Designing a minibinder against a Knr4/Smi1-like protein

How do you fit straight helices against a surface made mostly of loops? This site on a Knr4/Smi1-like domain-containing protein from Bacillota mixes aromatic rings with charged side chains and exposed backbone. A binder has to cover the greasy parts without stranding polar groups that would otherwise bond to water.

The target sequence: MSKFDLSRVNGNFFKLSEDDIINAERKMGLELPRELKEFFKEVGYGFIKGSDSTAINRMIDPGTIADIRLRKGFYESDPDLDGVYDEESMLIFFEVNEGVYLALDLNNNDKSPVHYFDFKIADSLTDFLINMVKDTEYYLDLID

The starting binder, 75 residues long: MSRRERMREQLRKLLKEIMDVLWDAMTIAKEMLEEAEAAGDNEELEELLTEIIYMLFDMRIMSKRTITRAIRALE

In silico complex, binder last:
Amino acid sequence: MSKFDLSRVNGNFFKLSEDDIINAERKMGLELPRELKEFFKEVGYGFIKGSDSTAINRMIDPGTIADIRLRKGFYESDPDLDGVYDEESMLIFFEVNEGVYLALDLNNNDKSPVHYFDFKIADSLTDFLINMVKDTEYYLDLID
Amino acid sequence: MSRRERMREQLRKLLKEIMDVLWDAMTIAKEMLEEAEAAGDNEELEELLTEIIYMLFDMRIMSKRTITRAIRALE
């Protein structure tokens, strides 16, 4: 079976250097999940285009992921982050709208299940991206 | 229609217009950067296009955040 072609994700994505990834991992003291690191290496960071052009749908860059996890800079006192995800087992990686984040489950090294708060909305990052290509609001039916 | 409702409608229209324009601008800037990188003969242009992209990226996020907060202030 052929792998999902990441270039099919309709969006505006910007390249990252290998140093951008390495520096973020060093700051956090953890290695990025495999599929997320592959996405950053092959595609980058940026916005996914959906039918609602006012939605953010942001694949967050590695440096900002680290800042969010460490509560640095803009995220130092962000109330949208407090108590939303277990910091030991989850990594915020995506912003669907202002202050509404998605997280990867870090307990699965090979795949990274995607969560919207307490709801698992995809079994892996790849499955999440496949669903987002079809409908950037697909997960709303799963949580309501 | 109340004044608050009219203002909320105007803010939603403003948000859509800004988000759409910034999207198109980012697409143009990205294509220009890819072309400049392929040519490889103008490092300064590559750096400036990268800075323009950073500006457009941040503007899109800040616009969504600020205008959405303004809409909520009218509810």

Every verdict on binding here comes from a prediction of the interface, so structures and outcomes alike are computed rather than measured. The binder meets the target with two helices. Each round mutates the baseline, meaning the best design so far, and is judged against it.

Round 1 tries W23I+M26I on the first helix. The binder's W23 lies against target G11, N12, F47, I48 and K49, with a backbone hydrogen bond to N12, while its M26 touches target F14 and F47. The variant is predicted to be a far poorer binder, so the baseline stays. It has no reliable pose to inspect. Isoleucine probably cannot cover what tryptophan does, though either mutation could be responsible.

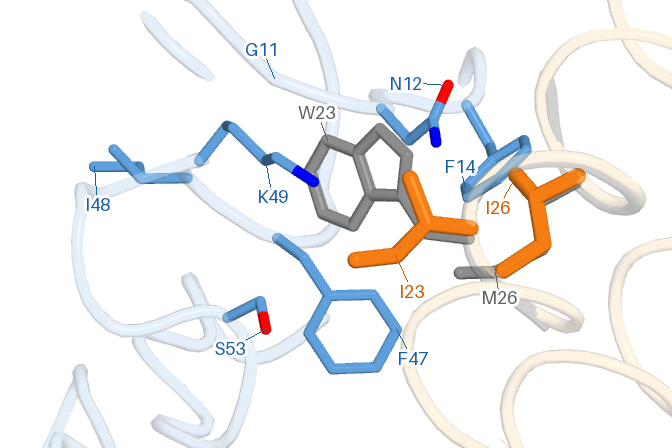
W23I+M26I laid onto the earlier design's pose near target N12, F14, F47 and K49, with old side chains gray, new ones orange and target residues blue. Only one of the repeated predictions is pictured each time, with dashes for its possible hydrogen bonds; the description keeps to bonds found in a majority of the models.

Round 2 is D20N+R60L. Binder D20 hydrogen-bonds to target S53, and binder R60 bonds to that serine's backbone while resting on target F47. The predicted outcome is a loss of affinity, and the pair is dropped. The variant cannot be placed with confidence, so disturbed bonding around target S53 is only a guess at the cause.

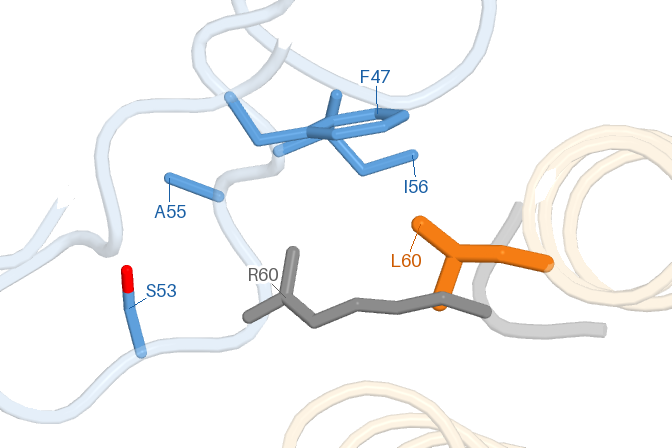
R60L beside target F47, S53, A55 and I56.

Round 3 makes F57Q+R65H on the second helix. Binder F57 sits among target F14, Y45, G46, F47 and R58, and binder R65 leans on target F74. For binding, the pair is predicted to be detrimental, and it is set aside. The docking is too uncertain to show new contacts, and the two effects cannot be separated.

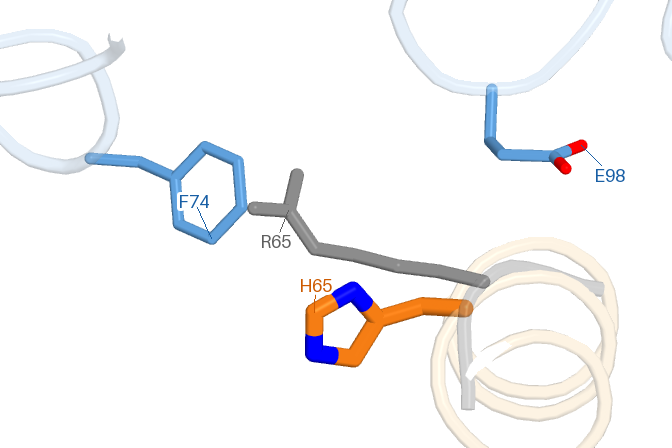
R65H laid onto the earlier design's pose, with target F74 and E98.

Round 4 tests R65Y alone, replacing the arginine that touches target F74. In the model it seems to help binding, and it enters the baseline. The tyrosine lies against target I56, E95 and E98, and hydrogen-bonds to E95 and the backbone of G99. A rigid ring tipped with a hydroxyl plausibly suits this mixed patch, offering carbon to the isoleucine and a partner to the polar groups.

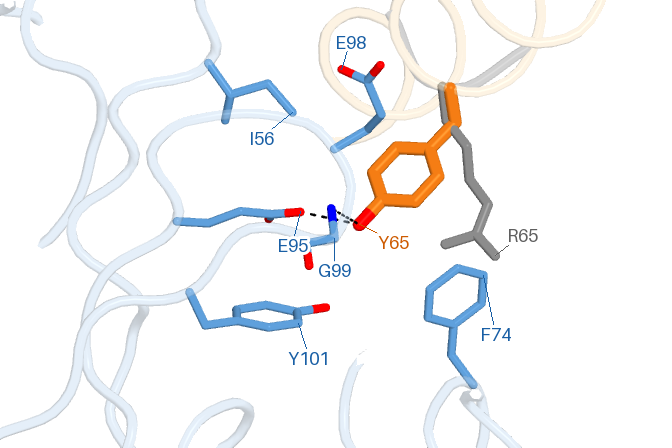
R65Y with target I56, F74, E95, E98 and G99.

Round 5 is R60Y, at the arginine that contacts target F47 and the backbone of target S53. The prediction is a better binder, and the mutation is carried forward. Y60 keeps the contact with F47 but gives up the hydrogen bond. Elsewhere, binder Y65 reaches target F74, and binder F57 leaves target G46. An aromatic neighbor may suit the target's F47 better than a flexible, charged chain does.

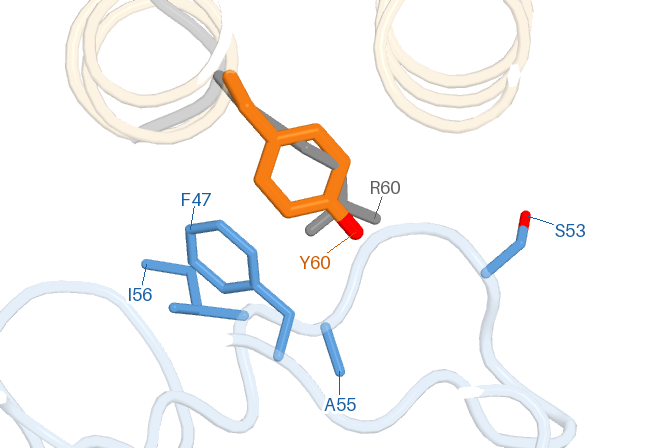
R60Y next to target F47, S53, A55 and I56.

Round 6 combines M26I+Y65R. Binder M26 spans target F14 and F47, while Y65 holds the target patch around I56, F74 and E95. A large loss of affinity is predicted, and neither mutation stays. I26 touches target N12 and F14 but misses F47, and R65 meets only target F74 and E98, without tyrosine's hydrogen bonds. Binder W23 and K30 also lose their bonds to target N12 and F13. Undoing round 4 probably costs something, and the shorter, branched isoleucine may also unsettle the first helix's fit.

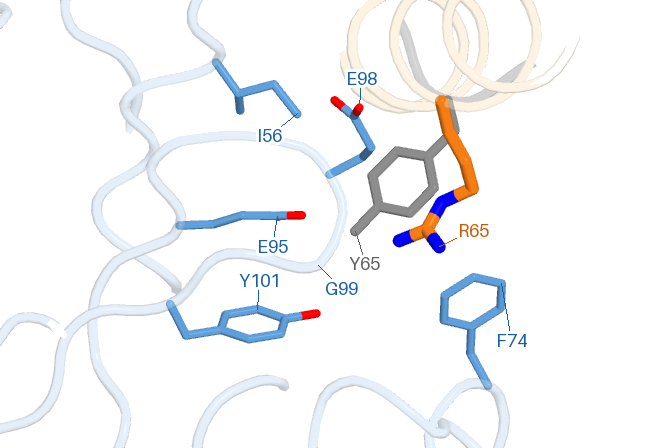
Y65R with target I56, F74, E95, E98 and G99.

Round 7 tries K64V. The lysine runs along target T54, I56 and E98 and bonds to the backbone of T54. The computed effect on binding is neutral, so the baseline is unchanged. Valine touches only target I56. Nearby, binder I61 also gains contact with I56, while binder R72 loses its salt bridge to target E98. These and other shifts may roughly cancel.

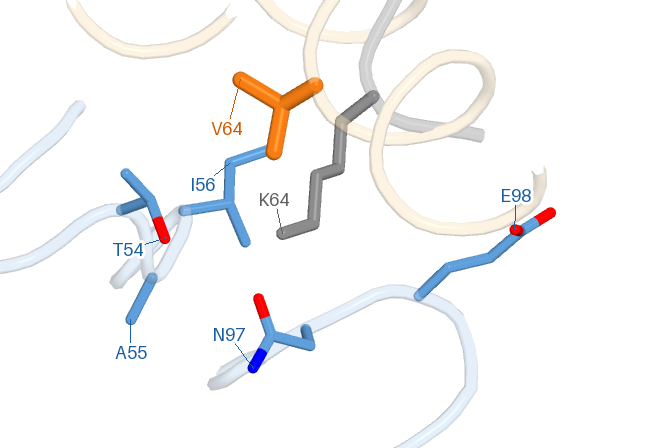
K64V near target T54, I56, N97 and E98.

Round 8 is T27F+I61R. Binder T27 hydrogen-bonds to target N12, and binder I61 nestles against target F47 and R58. The pair seems to hurt predicted binding badly and is discarded. No dependable pose emerges, but chemistry suggests two possible problems: phenylalanine cannot make threonine's hydrogen bond, and arginine brings a positive charge close to the target's R58.

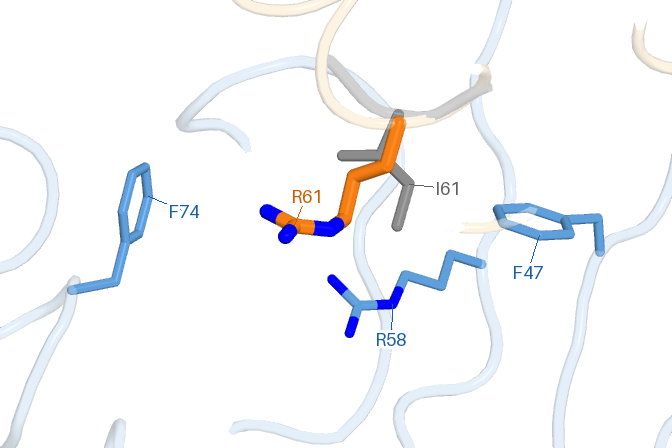
I61R facing target F47, R58 and F74.

Round 9 pairs L15Y+Y65L. Binder L15 touches target T54, while Y65 contacts target I56, F74, E95 and E98 and bonds to E95 and G99. This is expected to be a much poorer binder than the baseline, which stands. Its placement is unresolved. Leucine lacks the ring and hydroxyl that seemed useful in round 4, but the extra bulk at binder position 15 could matter too.

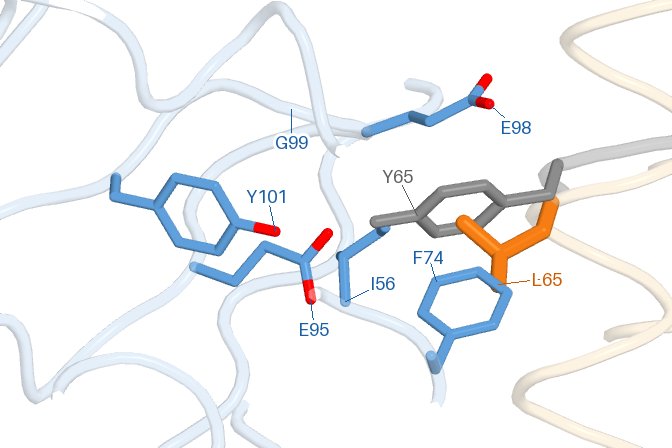
Y65L among target I56, F74, E95, E98 and G99.

Round 10 makes K30W, where the lysine lies on target F14 and bonds to the backbone of target F13. The prediction is a steep drop in affinity, so lysine stays. Tryptophan still touches F14, but the hydrogen bond is gone. Binder M26 also loses target F14, and binder Y65 loses target I56. Lysine seems to do two jobs here, with its carbon chain on the ring and its amine on the backbone, and a bulky indole may disturb its neighbors while doing only one.

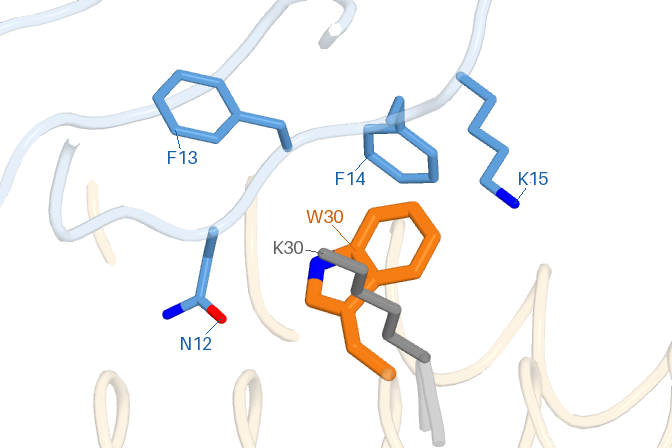
K30W alongside target N12, F13, F14 and K15.

Round 11 tries F57Q+K64N. Binder F57 now touches target F14, Y45, F47 and R58, and K64 contacts target T54, I56 and E98. The pair is predicted to be beneficial for binding and joins the baseline. Q57 stays against target F14, Y45 and F47 and adds a hydrogen bond to Y45. N64 preserves the bond to the target's T54 backbone and the contact with I56. Binder K30 gains a bond to target N12, and binder R69 forms a salt bridge with target E98.

Glutamine may work by satisfying a polar group at the edge of an aromatic patch, though neither mutation is tested alone. F57Q was also in the losing pair of round 3, with another partner and background, so a pair's result need not apply to each member.

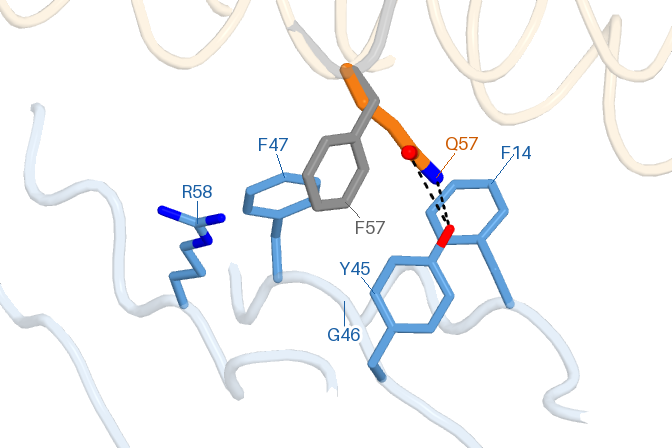
F57Q with target F14, Y45, F47 and R58.

Round 12 is W23Y+N64V. Binder W23 spans target N10 to N12 and F47 to K49, while N64 engages target T54 and I56. The pair seems to weaken modelled binding and is not kept. Y23 hydrogen-bonds to target N12 and touches K49, but no longer covers N10, G11, F47 or I48. V64 retains only target I56, and binder Q57 slips off target F47. Since valine was tolerated in round 7, the smaller ring is the likelier cause, although the background has changed.

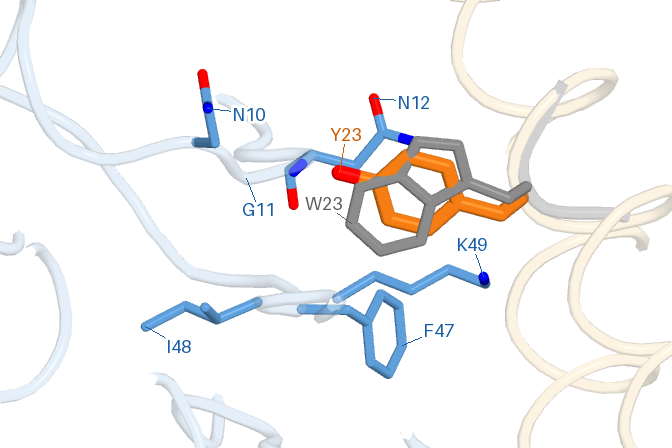
W23Y near target N10, G11, N12, F47, I48 and K49.

Round 13 tests N64I, replacing the asparagine that touches target I56 and bonds to the backbone of target T54. Its predicted binding is on par with the baseline, which keeps asparagine. Isoleucine holds on to I56 and forfeits the hydrogen bond. Together with round 7, this suggests that the bond is dispensable, or that nonpolar contact makes up for it.

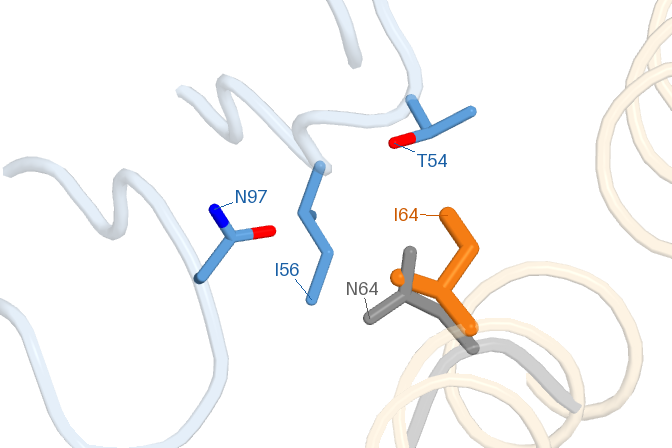
N64I beside target T54, I56 and N97.

Round 14 tries I53Y, at a binder isoleucine resting on target F14. Computed affinity falls, and the mutation is dropped. The tyrosine touches target F13 and F14 and bonds to the F13 backbone. However, binder K30 loses its own bond to that backbone and bonds to target G11, binder M26 leaves F14, and binder W23 loses its bond to target N12. The larger side chain appears to make its contacts at the first helix's expense.

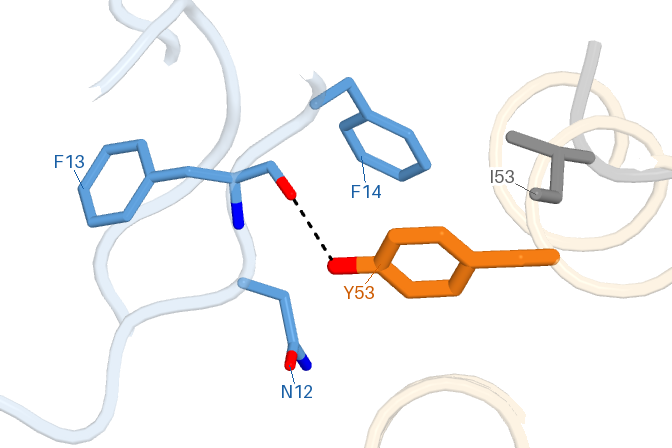
I53Y with target N12, F13 and F14.

Round 15 is K16R, where the lysine only grazes target S51 and T54. The swap is predicted to be neutral for binding, and the baseline holds. Arginine settles against T54, but exchanging one long, positive side chain for another at the rim probably changes little.

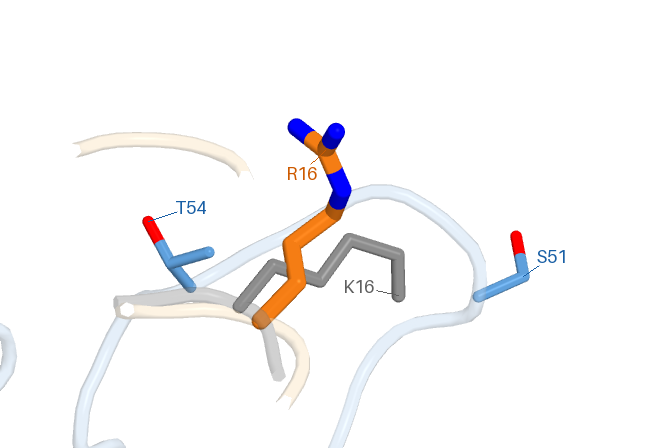
K16R near target S51 and T54.

Round 16 combines W23D+Y60F. Binder W23 bridges the target loops carrying N12 and F47, and binder Y60 also rests on F47. In the prediction, the pair seems to hurt binding severely, and it is rejected. There is no trustworthy pose to explain why. Trading a broad ring for a small, charged aspartate looks more disruptive than removing a hydroxyl, but the two are not separated.

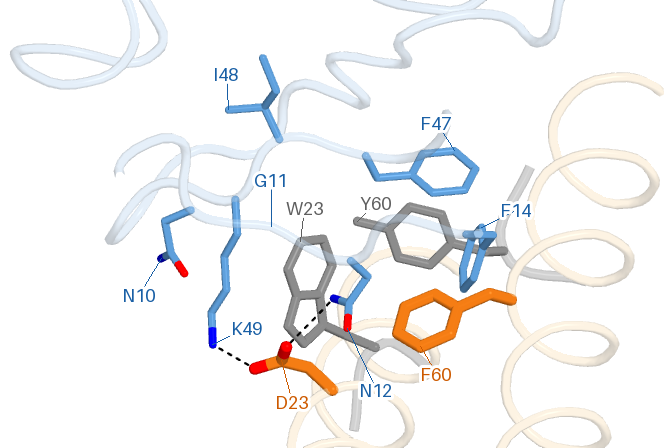
W23D+Y60F with target N10, N12, F14, F47 and K49.

The best design overall is the one from round 11, which carries F57Q+R60Y+K64N+R65Y relative to the start. It is predicted to bind far better than the starting design, and its interface is modelled with confidence.

Its sequence: MSRRERMREQLRKLLKEIMDVLWDAMTIAKEMLEEAEAAGDNEELEELLTEIIYMLQDMYIMSNYTITRAIRALE

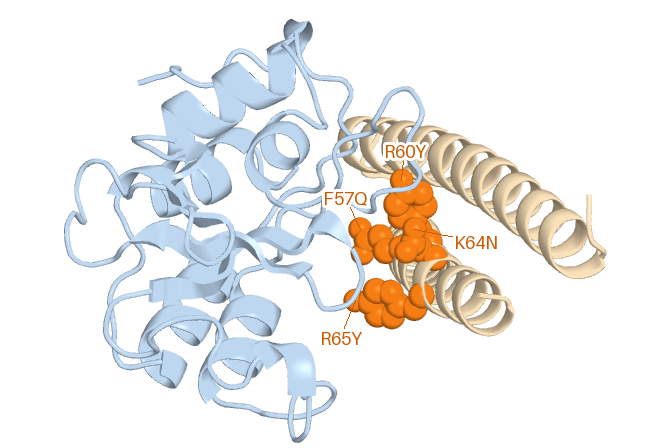
The whole final complex, with the target pale blue, the binder pale orange and side chains that differ from the start as orange spheres.

So what does this target want? On the binder's first helix, the predictions favor a broad tryptophan at 23 spanning the target's N12 and F47 loops, a flexible methionine at 26 across target F14 and F47, and hydrogen-bonding side chains at 27 and 30 for target N12 and F13. Of these, only the lysine at 30 is tested alone, so the case for the others rests on paired mutations and modelled contacts.

On the second helix, they favor tyrosine at 60 against target F47, and tyrosine at 65 with its ring near target I56 and F74 and a hydrogen bond to E95. Compact nonpolar side chains appear to suit binder positions 53 and 61, and glutamine at 57, introduced together with asparagine at 64, offers target Y45 a polar partner. Binder position 64 accepts several side chains, and 16 takes lysine or arginine.

The predictions argue against bulky aromatics at binder positions 30 and 53. More tentatively, they argue against shrinking 23, replacing the tyrosine at 65, or combining a ring at 27 with a positive charge at 61. They favor side chains that cover the target's rings while leaving the hydrogen bonds along its N12 and F13 loop intact.